A protein surface that mixes exposed hydrocarbon, bare backbone and charged side chains poses a problem of balance: a binder has to cover the nonpolar parts without stranding polar groups away from water. Here that surface belonged to the homocitrate synthase NifV from Sporomusaceae, and the binder was a helical miniprotein of 92 residues.

Target sequence: MGTSIRYMDQTLGEGMKKGLPAAVISLMAQELSNLPVAGMDISFAQLTEYEHALAGFRQLLRVRVSSSVQEIAAVYSRGVASVTFIYEHSSGRTITAELENALNKALQLGMKSSLAITNASVLSVEEVTTIIQQIRGAGLDSLIYCDSSSRFDPFMAFAAISEIKKRISCSLEFHGGNQFGLATANALSAIQAGAQRIGTAVAGVGTPGCAAWEEVLLSNRFLLERPVELNDGLAKRCAVILAAMEEELAVDKAVIGDNIFAHESGLHIFGIQKDPRIYEPFPPEAVGLERYLIVGRHSGTTSLQIVLQEQGIQVHSTVLQRMLKQVRQAVLTRKRPLRSAEVLELCLSGQAV

Starting binder: SGKFYRRGKRILKRMKRLAKRYKRFEKAGKLEGHPNSKRMFRKFMRLAYVVEALINMDTPELRESALEYMMDYFEDAAKKMENLLRLAERWR

The predicted pose of the binder on its target:
Amino acid sequence: MGTSIRYMDQTLGEGMKKGLPAAVISLMAQELSNLPVAGMDISFAQLTEYEHALAGFRQLLRVRVSSSVQEIAAVYSRGVASVTFIYEHSSGRTITAELENALNKALQLGMKSSLAITNASVLSVEEVTTIIQQIRGAGLDSLIYCDSSSRFDPFMAFAAISEIKKRISCSLEFHGGNQFGLATANALSAIQAGAQRIGTAVAGVGTPGCAAWEEVLLSNRFLLERPVELNDGLAKRCAVILAAMEEELAVDKAVIGDNIFAHESGLHIFGIQKDPRIYEPFPPEAVGLERYLIVGRHSGTTSLQIVLQEQGIQVHSTVLQRMLKQVRQAVLTRKRPLRSAEVLELCLSGQAV
Amino acid sequence: SGKFYRRGKRILKRMKRLAKRYKRFEKAGKLEGHPNSKRMFRKFMRLAYVVEALINMDTPELRESALEYMMDYFEDAAKKMENLLRLAERWR
Repeated sequence: MGTSIRYMDQTLGEGMKKGLPAAVISLMAQELSNLPVAGMDISFAQLTEYEHALAGFRQLLRVRVSSSVQEIAAVYSRGVASVTFIYEHSSGRTITAELENALNKALQLGMKSSLAITNASVLSVEEVTTIIQQIRGAGLDSLIYCDSSSRFDPFMAFAAISEIKKRISCSLEFHGGNQFGLATANALSAIQAGAQRIGTAVAGVGTPGCAAWEEVLLSNRFLLERPVELNDGLAKRCAVILAAMEEELAVDKAVIGDNIFAHESGLHIFGIQKDPRIYEPFPPEAVGLERYLIVGRHSGTTSLQIVLQEQGIQVHSTVLQRMLKQVRQAVLTRKRPLRSAEVLELCLSGQAV
Repeated sequence: SGKFYRRGKRILKRMKRLAKRYKRFEKAGKLEGHPNSKRMFRKFMRLAYVVEALINMDTPELRESALEYMMDYFEDAAKKMENLLRLAERWR
């Protein structure tokens, strides 16, 4: 293959949509900048909000802009050389004077301009062609064909991209949604139909997500019959990016296991209050600072499992039975129920503190 | 170098030691009584990779801020992995 596929990253923008802190966004940008992606797509609002975190990466950004010459100038002044204009289809076949002026301004500044046709997949090929013909003189870097509603299967993606490819002279770029799990397959079909650029995210993250970058990369290299040596560095960078995207890292809710206060989850309190073998009521004030698990002589399996689940640990039933015998003996010796921390320490060391 | 950078280096060393212990326990069959141990180890390793990436960030102010933001996640992961290994050593 003479021309390699260029991947336009959606992961960074998806992280910003989740409200990740600036320092985490900077980590993601640094890891993404060391992957073979051609650029990272964000909005103008996101550029503004995360300006400090993005300072070292502006040459990799492609910024979605309105048809405003002031907005284009603002993006340019921030050192970004690549913009995307959004065409939202309507009943009219309107290329507005504002869009024409904005495209000309970007060209005068020496910027790379792309035009994204959102939900292009709901338009006929003829309708898309009409839009393309109105902008043939704009000097576009790429036309971005979007399947925003996830309408395509791979055969539809191949057919549509094949026809559009015949009608344009700039790069053809495909962005497909993943509402039905087909974004990666559709991206591969689009490549086979002649798309030169693909919108992807690491592991296809997002809502509803998009094509999985690593899957498209490896599948495309395999289809070219070139040896692909798996690089531990690439896998490790993807792992870092995915860890940063997980909810337990993104919001304070990831630390909501504040030792399982009753107000956060009623499960532990519900189990204690509903278990007919719990012999001692406990006041709500006592629960506010510490949790109490009441283990009776004949039962404690649920309470022990809750303590282990708080550590993320599961054990086989035979191991659980042996642990429970020791917990029951400690309850009998002490003549009182054990707190969660006492149960855990007993299991870890053989001594309750 | 800042307070959280030094803590990050310490937690990374601890996490590397715990990873080696896990691999020894896995090879010795000591984790067979703990059916979710592989899932715990994968999550633990992802966080270890994050610490390593943060330590290597070029911008000291952002590095310190990100380490401060995430330190509780790293320490919690290390504690949970240590508890798994302690249970696995004591109970088969």

All structures and binding effects here were computed, so they are presumably sensible estimates but not measurements.

The starting binder spanned two regions. Its loop around Asn36, along with Met40 and the end of helix 3, met the target from Gln311 to Gln326 and around Leu348. The later part of helix 2 and the beginning of helix 3 lay against the target helices bearing Leu27 and Lys236. Each step introduced mutations into the current lead, initially this design, and was judged against it.

Step 1, L62Q/L84Y, was predicted to impair binding. In helix 3, Leu62 had grazed target Ala23, Ser26 and His52, while Leu84 had rested on target Ile313. The variant could not be placed reliably, so added polarity at 62 and added bulk at 84 both remained possible causes.

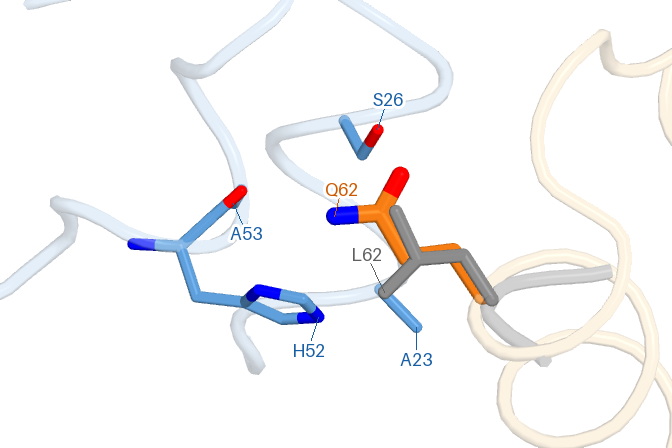
L62Q overlaid on the earlier pose, with the old side chain in gray, the new one in orange, and target Ala23, Ser26 and His52 in blue. Each close-up shows one of several predicted models, with close polar atoms joined by dashes; a bond that most other predictions lack is treated as absent in the text.

Step 2 made M40K in helix 2 and was predicted to destabilize the complex. Met40 had lain against target Gly312 and Ile313, and no dependable pose emerged with lysine. The side chains are similar in length, but lysine's charge was probably costly to bury there.

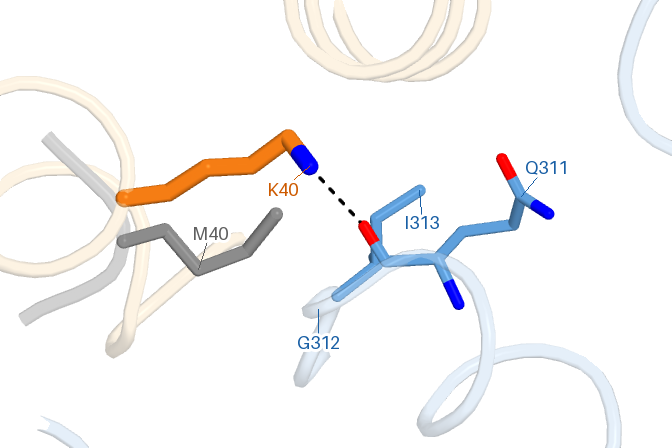
M40K beside target Gln311, Gly312 and Ile313.

The R86M/L87F variant of step 3 was expected to be a weaker binder. In helix 3, Arg86 had formed a salt bridge with target Glu345, and Leu87 had nestled among target Ile313, Met323, Cys347 and Leu348. A rigid ring may have crowded that cluster, but with two mutations and an uncertain pose, neither could be singled out.

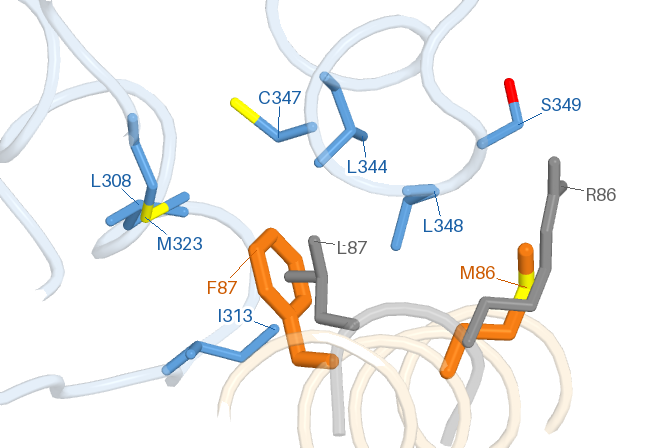
R86M/L87F with target residues including Ile313, Met323, Cys347 and Leu348.

In step 4, Y49R/R92S left predicted binding essentially unchanged. Arg49 in helix 2 leaned on target Lys236 as tyrosine had. The terminal residue lost its backbone hydrogen bond to target Arg322, but binder Trp91 gained one. The pose also shifted, and the salt bridge from binder Glu52 to Lys236 disappeared. Gains and losses may have cancelled, and the pair was not kept.

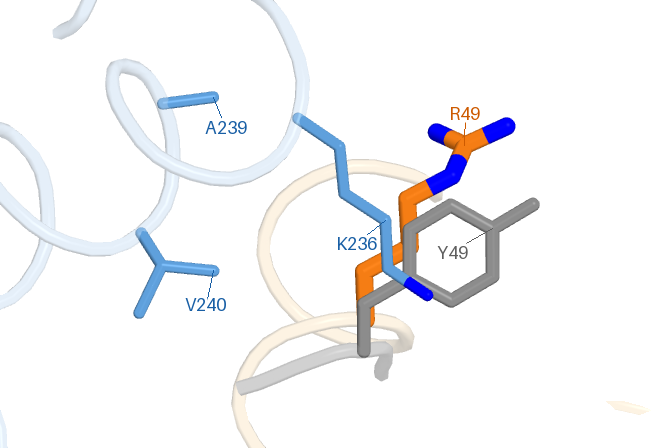
Y49R near target Lys236, Ala239 and Val240.

Step 5 combined L84V/R90E in helix 3 and was expected to hurt. Arg90 had hydrogen-bonded to target Gln326 and the backbone of Cys347. Glutamate cannot act as the same kind of donor, and valine has less reach toward target Ile313 than leucine. Either could have mattered, but there was no trustworthy pose to inspect.

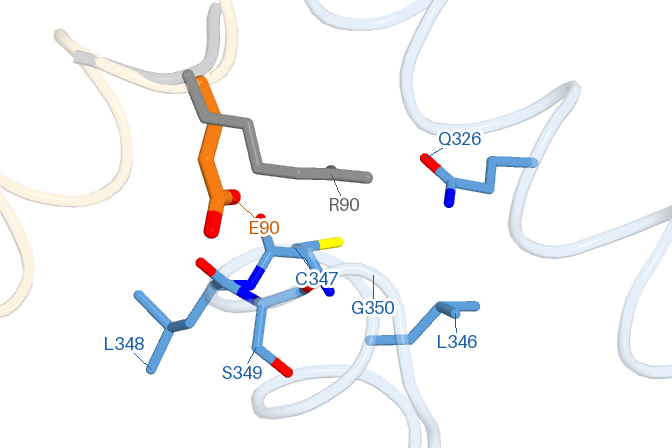
R90E overlaid on the earlier pose, near target Gln326, Cys347 and Ser349.

Step 6, H34F, was predicted to stabilize the complex greatly. His34 in the binder loop had only brushed target Ile313, Gln314 and Val315, whereas phenylalanine settled against Ile313 and Val315. A wholly nonpolar ring presumably suited these branched hydrocarbons better than a polar imidazole. Despite some lost packing elsewhere, this variant became the current lead.

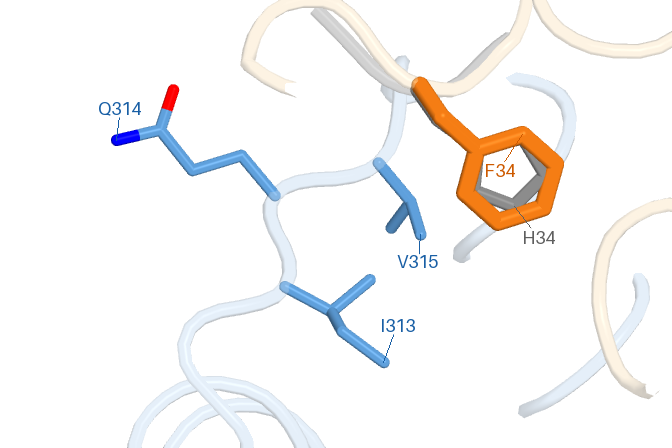
H34F beside target Ile313, Gln314 and Val315.

With Y49R/Y73R in step 7, predicted binding was improved, and both mutations were carried forward. Tyr49 had contacted target Lys236 and Ala239, and Tyr73 in helix 3 had contacted target Leu249, yet neither arginine found a lasting partner. Binder Arg90 gained a hydrogen bond to the backbone of target Leu346, but the contacts did not clearly explain the result.

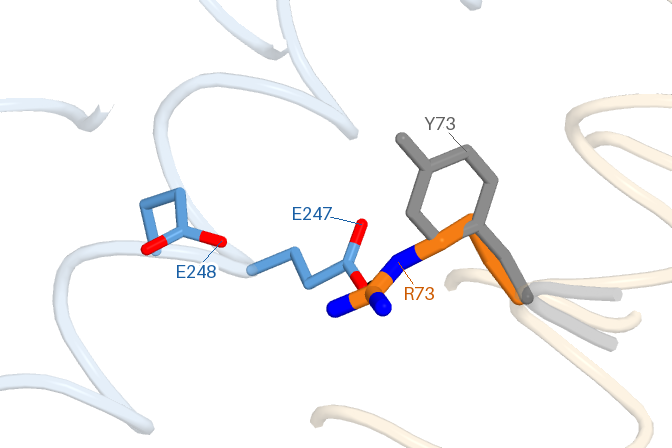
Y73R near target Glu247 and Glu248, with the old binder overlaid on the new pose.

Step 8 introduced N36V/M57W, both in loops, and was predicted to impair binding. Met57 had no persistent contact in the current lead, while Trp57, in a shifted pose, reached target Ala203, Cys238 and Leu242 and hydrogen-bonded to Glu214. Val36 touched target Ile313 and Gln314 but gave up asparagine's hydrogen bonds to the backbone of Gly312 and Gln314. That loss may have outweighed the new packing, although the tryptophan itself could have displaced the binder.

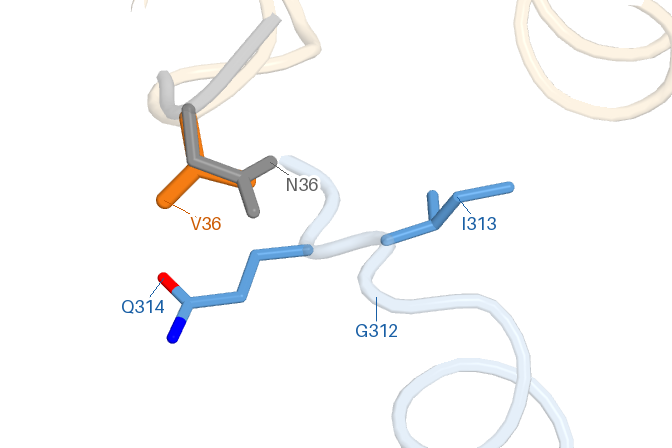
N36V beside target Gly312, Ile313 and Gln314, with the old binder overlaid on the new pose.

L54A, in step 9, made no appreciable difference to predicted binding and was not retained. Leu54 in helix 2 had no consistent partner in the current lead, and alanine only skimmed target Leu27. As the binder shifted, its Met57 regained target Ser26 and Leu27 while its Arg90 lost the bond to Leu346, perhaps an even trade.

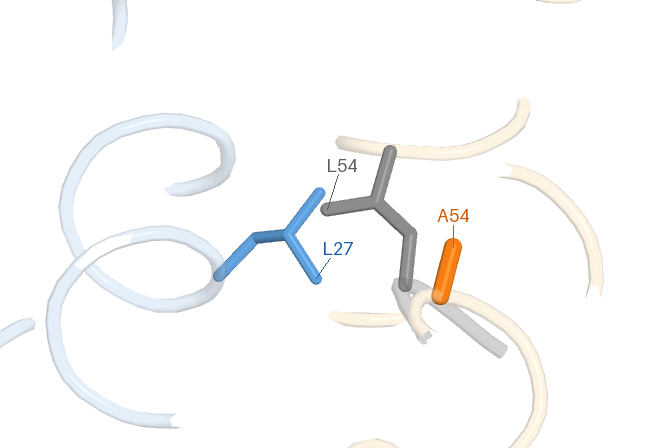
L54A near target Leu27, with the old binder overlaid on the new pose.

Step 10, R49Y/L54A, was expected to give a stronger binder and became the current lead. The restored Tyr49 lay against target Lys236, and Ala54 again skimmed Leu27. In the adjusted pose, binder Arg46 met target Val251, and the backbone of binder Ala53 hydrogen-bonded to target Gln30. Only position 49 distinguished this variant from that of step 9, so tyrosine was favored over arginine in this background, possibly because its ring covered the lysine's hydrocarbon stem.

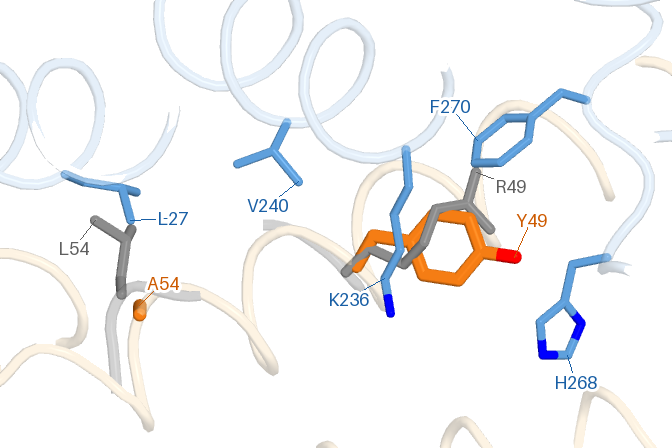
R49Y/L54A near target Leu27, Lys236 and Val240, with the old binder overlaid on the new pose.

In step 11, E52D/A54F was predicted to destabilize the complex severely. Aspartate, one carbon shorter than glutamate, lost the salt bridge from helix 2 to target Lys236. Phe54 pressed against target Leu27, but the contacts with target Val251, Gln30 and Ser26 were lost. Shorter reach and greater bulk could both have contributed.

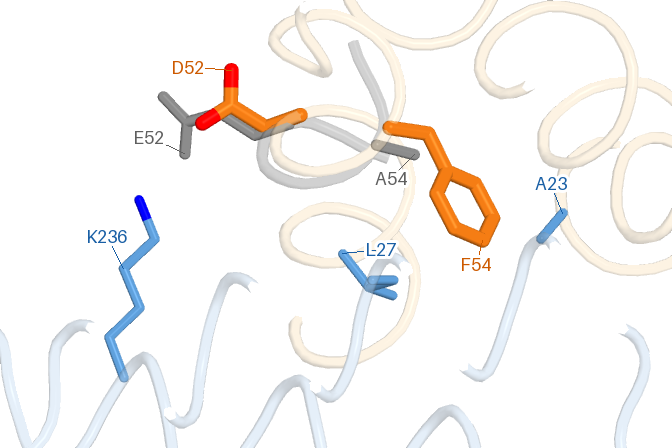
E52D/A54F with target Ala23, Leu27 and Lys236.

Step 12 tested A54Y alone, and predicted binding was reduced. Tyrosine found no stable contact in place of alanine's light touch on target Leu27. The binder moved, and its Arg46 and Tyr49 came away from their partners. Since leucine had been tolerated, this suggested that a large aromatic ring at 54 disturbed the seating of helix 2.

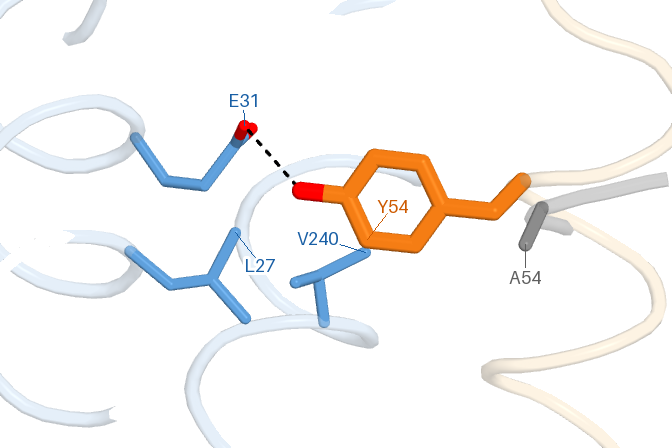
A54Y near target Leu27, Glu31 and Val240, with the old binder overlaid on the new pose.

Y49D/R92Y, in step 13, was expected to hurt. Asp49 still touched target Lys236 but formed no salt bridge despite its opposite charge, and binder Arg46 lost target Val251. Tyr92, like the arginine before it, made only glancing contact with target Arg322. Losing the ring at 49 was a plausible cause, though it was not isolated.

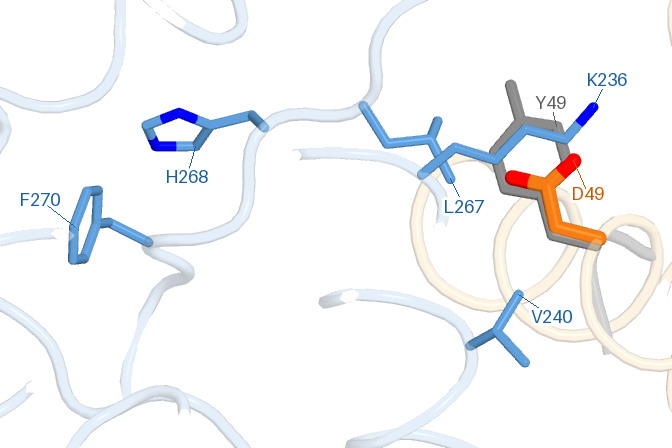
Y49D with target Lys236, Val240, His268 and Phe270.

Step 14 reversed a charge with R86D, leaving predicted binding about the same and the current lead in place. The salt bridge to target Glu345 vanished and contact with Leu348 became slight, while binder Arg46 gained a salt bridge to target Asp252. Either the original bridge was worth little or the new one compensated. This tolerance hinted, without proving it, that L87F had been the liability in step 3.

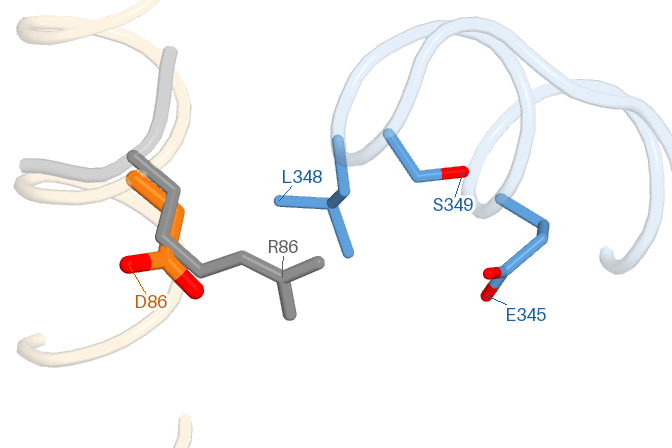
R86D beside target Glu345, Leu348 and Ser349.

The best design overall came from step 10: SGKFYRRGKRILKRMKRLAKRYKRFEKAGKLEGFPNSKRMFRKFMRLAYVVEAAINMDTPELRESALEYMMDRFEDAAKKMENLLRLAERWR

It differed from the start by H34F/L54A/Y73R and was predicted to bind far better, with a confidently modelled interface. In this complex Arg73, unpartnered when first introduced, formed a salt bridge with target Glu246 and a hydrogen bond to the backbone of Ala243.

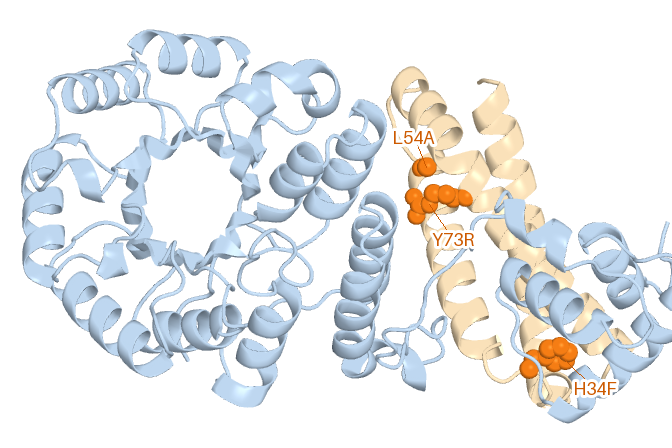
The final complex, with the target in pale blue, the binder in pale orange and the H34F/L54A/Y73R side chains as orange spheres.

Taken together, the predictions favored nonpolar cover around target Ile313 and Val315. The clearest evidence was for phenylalanine at binder position 34 and methionine at 40, with Leu84, Leu87 and Trp91 extending the patch toward target Met323. Around it, binder Gly33, Asn36 and Arg90 hydrogen-bonded to the target backbone, though their individual worth was not isolated. In the other region, the favored binder offered Tyr49 and the long acidic side chain of Glu52 to target Lys236, a small residue at 54, and Arg73 near target Glu246.

The predictions argued against lysine at 40 and aromatic bulk at 54. Less directly, because the mutations came in pairs, they also argued against rings at 84 or 87, a short acid at 49 or 52, and the removal of hydrogen-bond donors at 36 or 90. Position 86 tolerated a reversed charge, a reminder that a modelled contact need not be essential.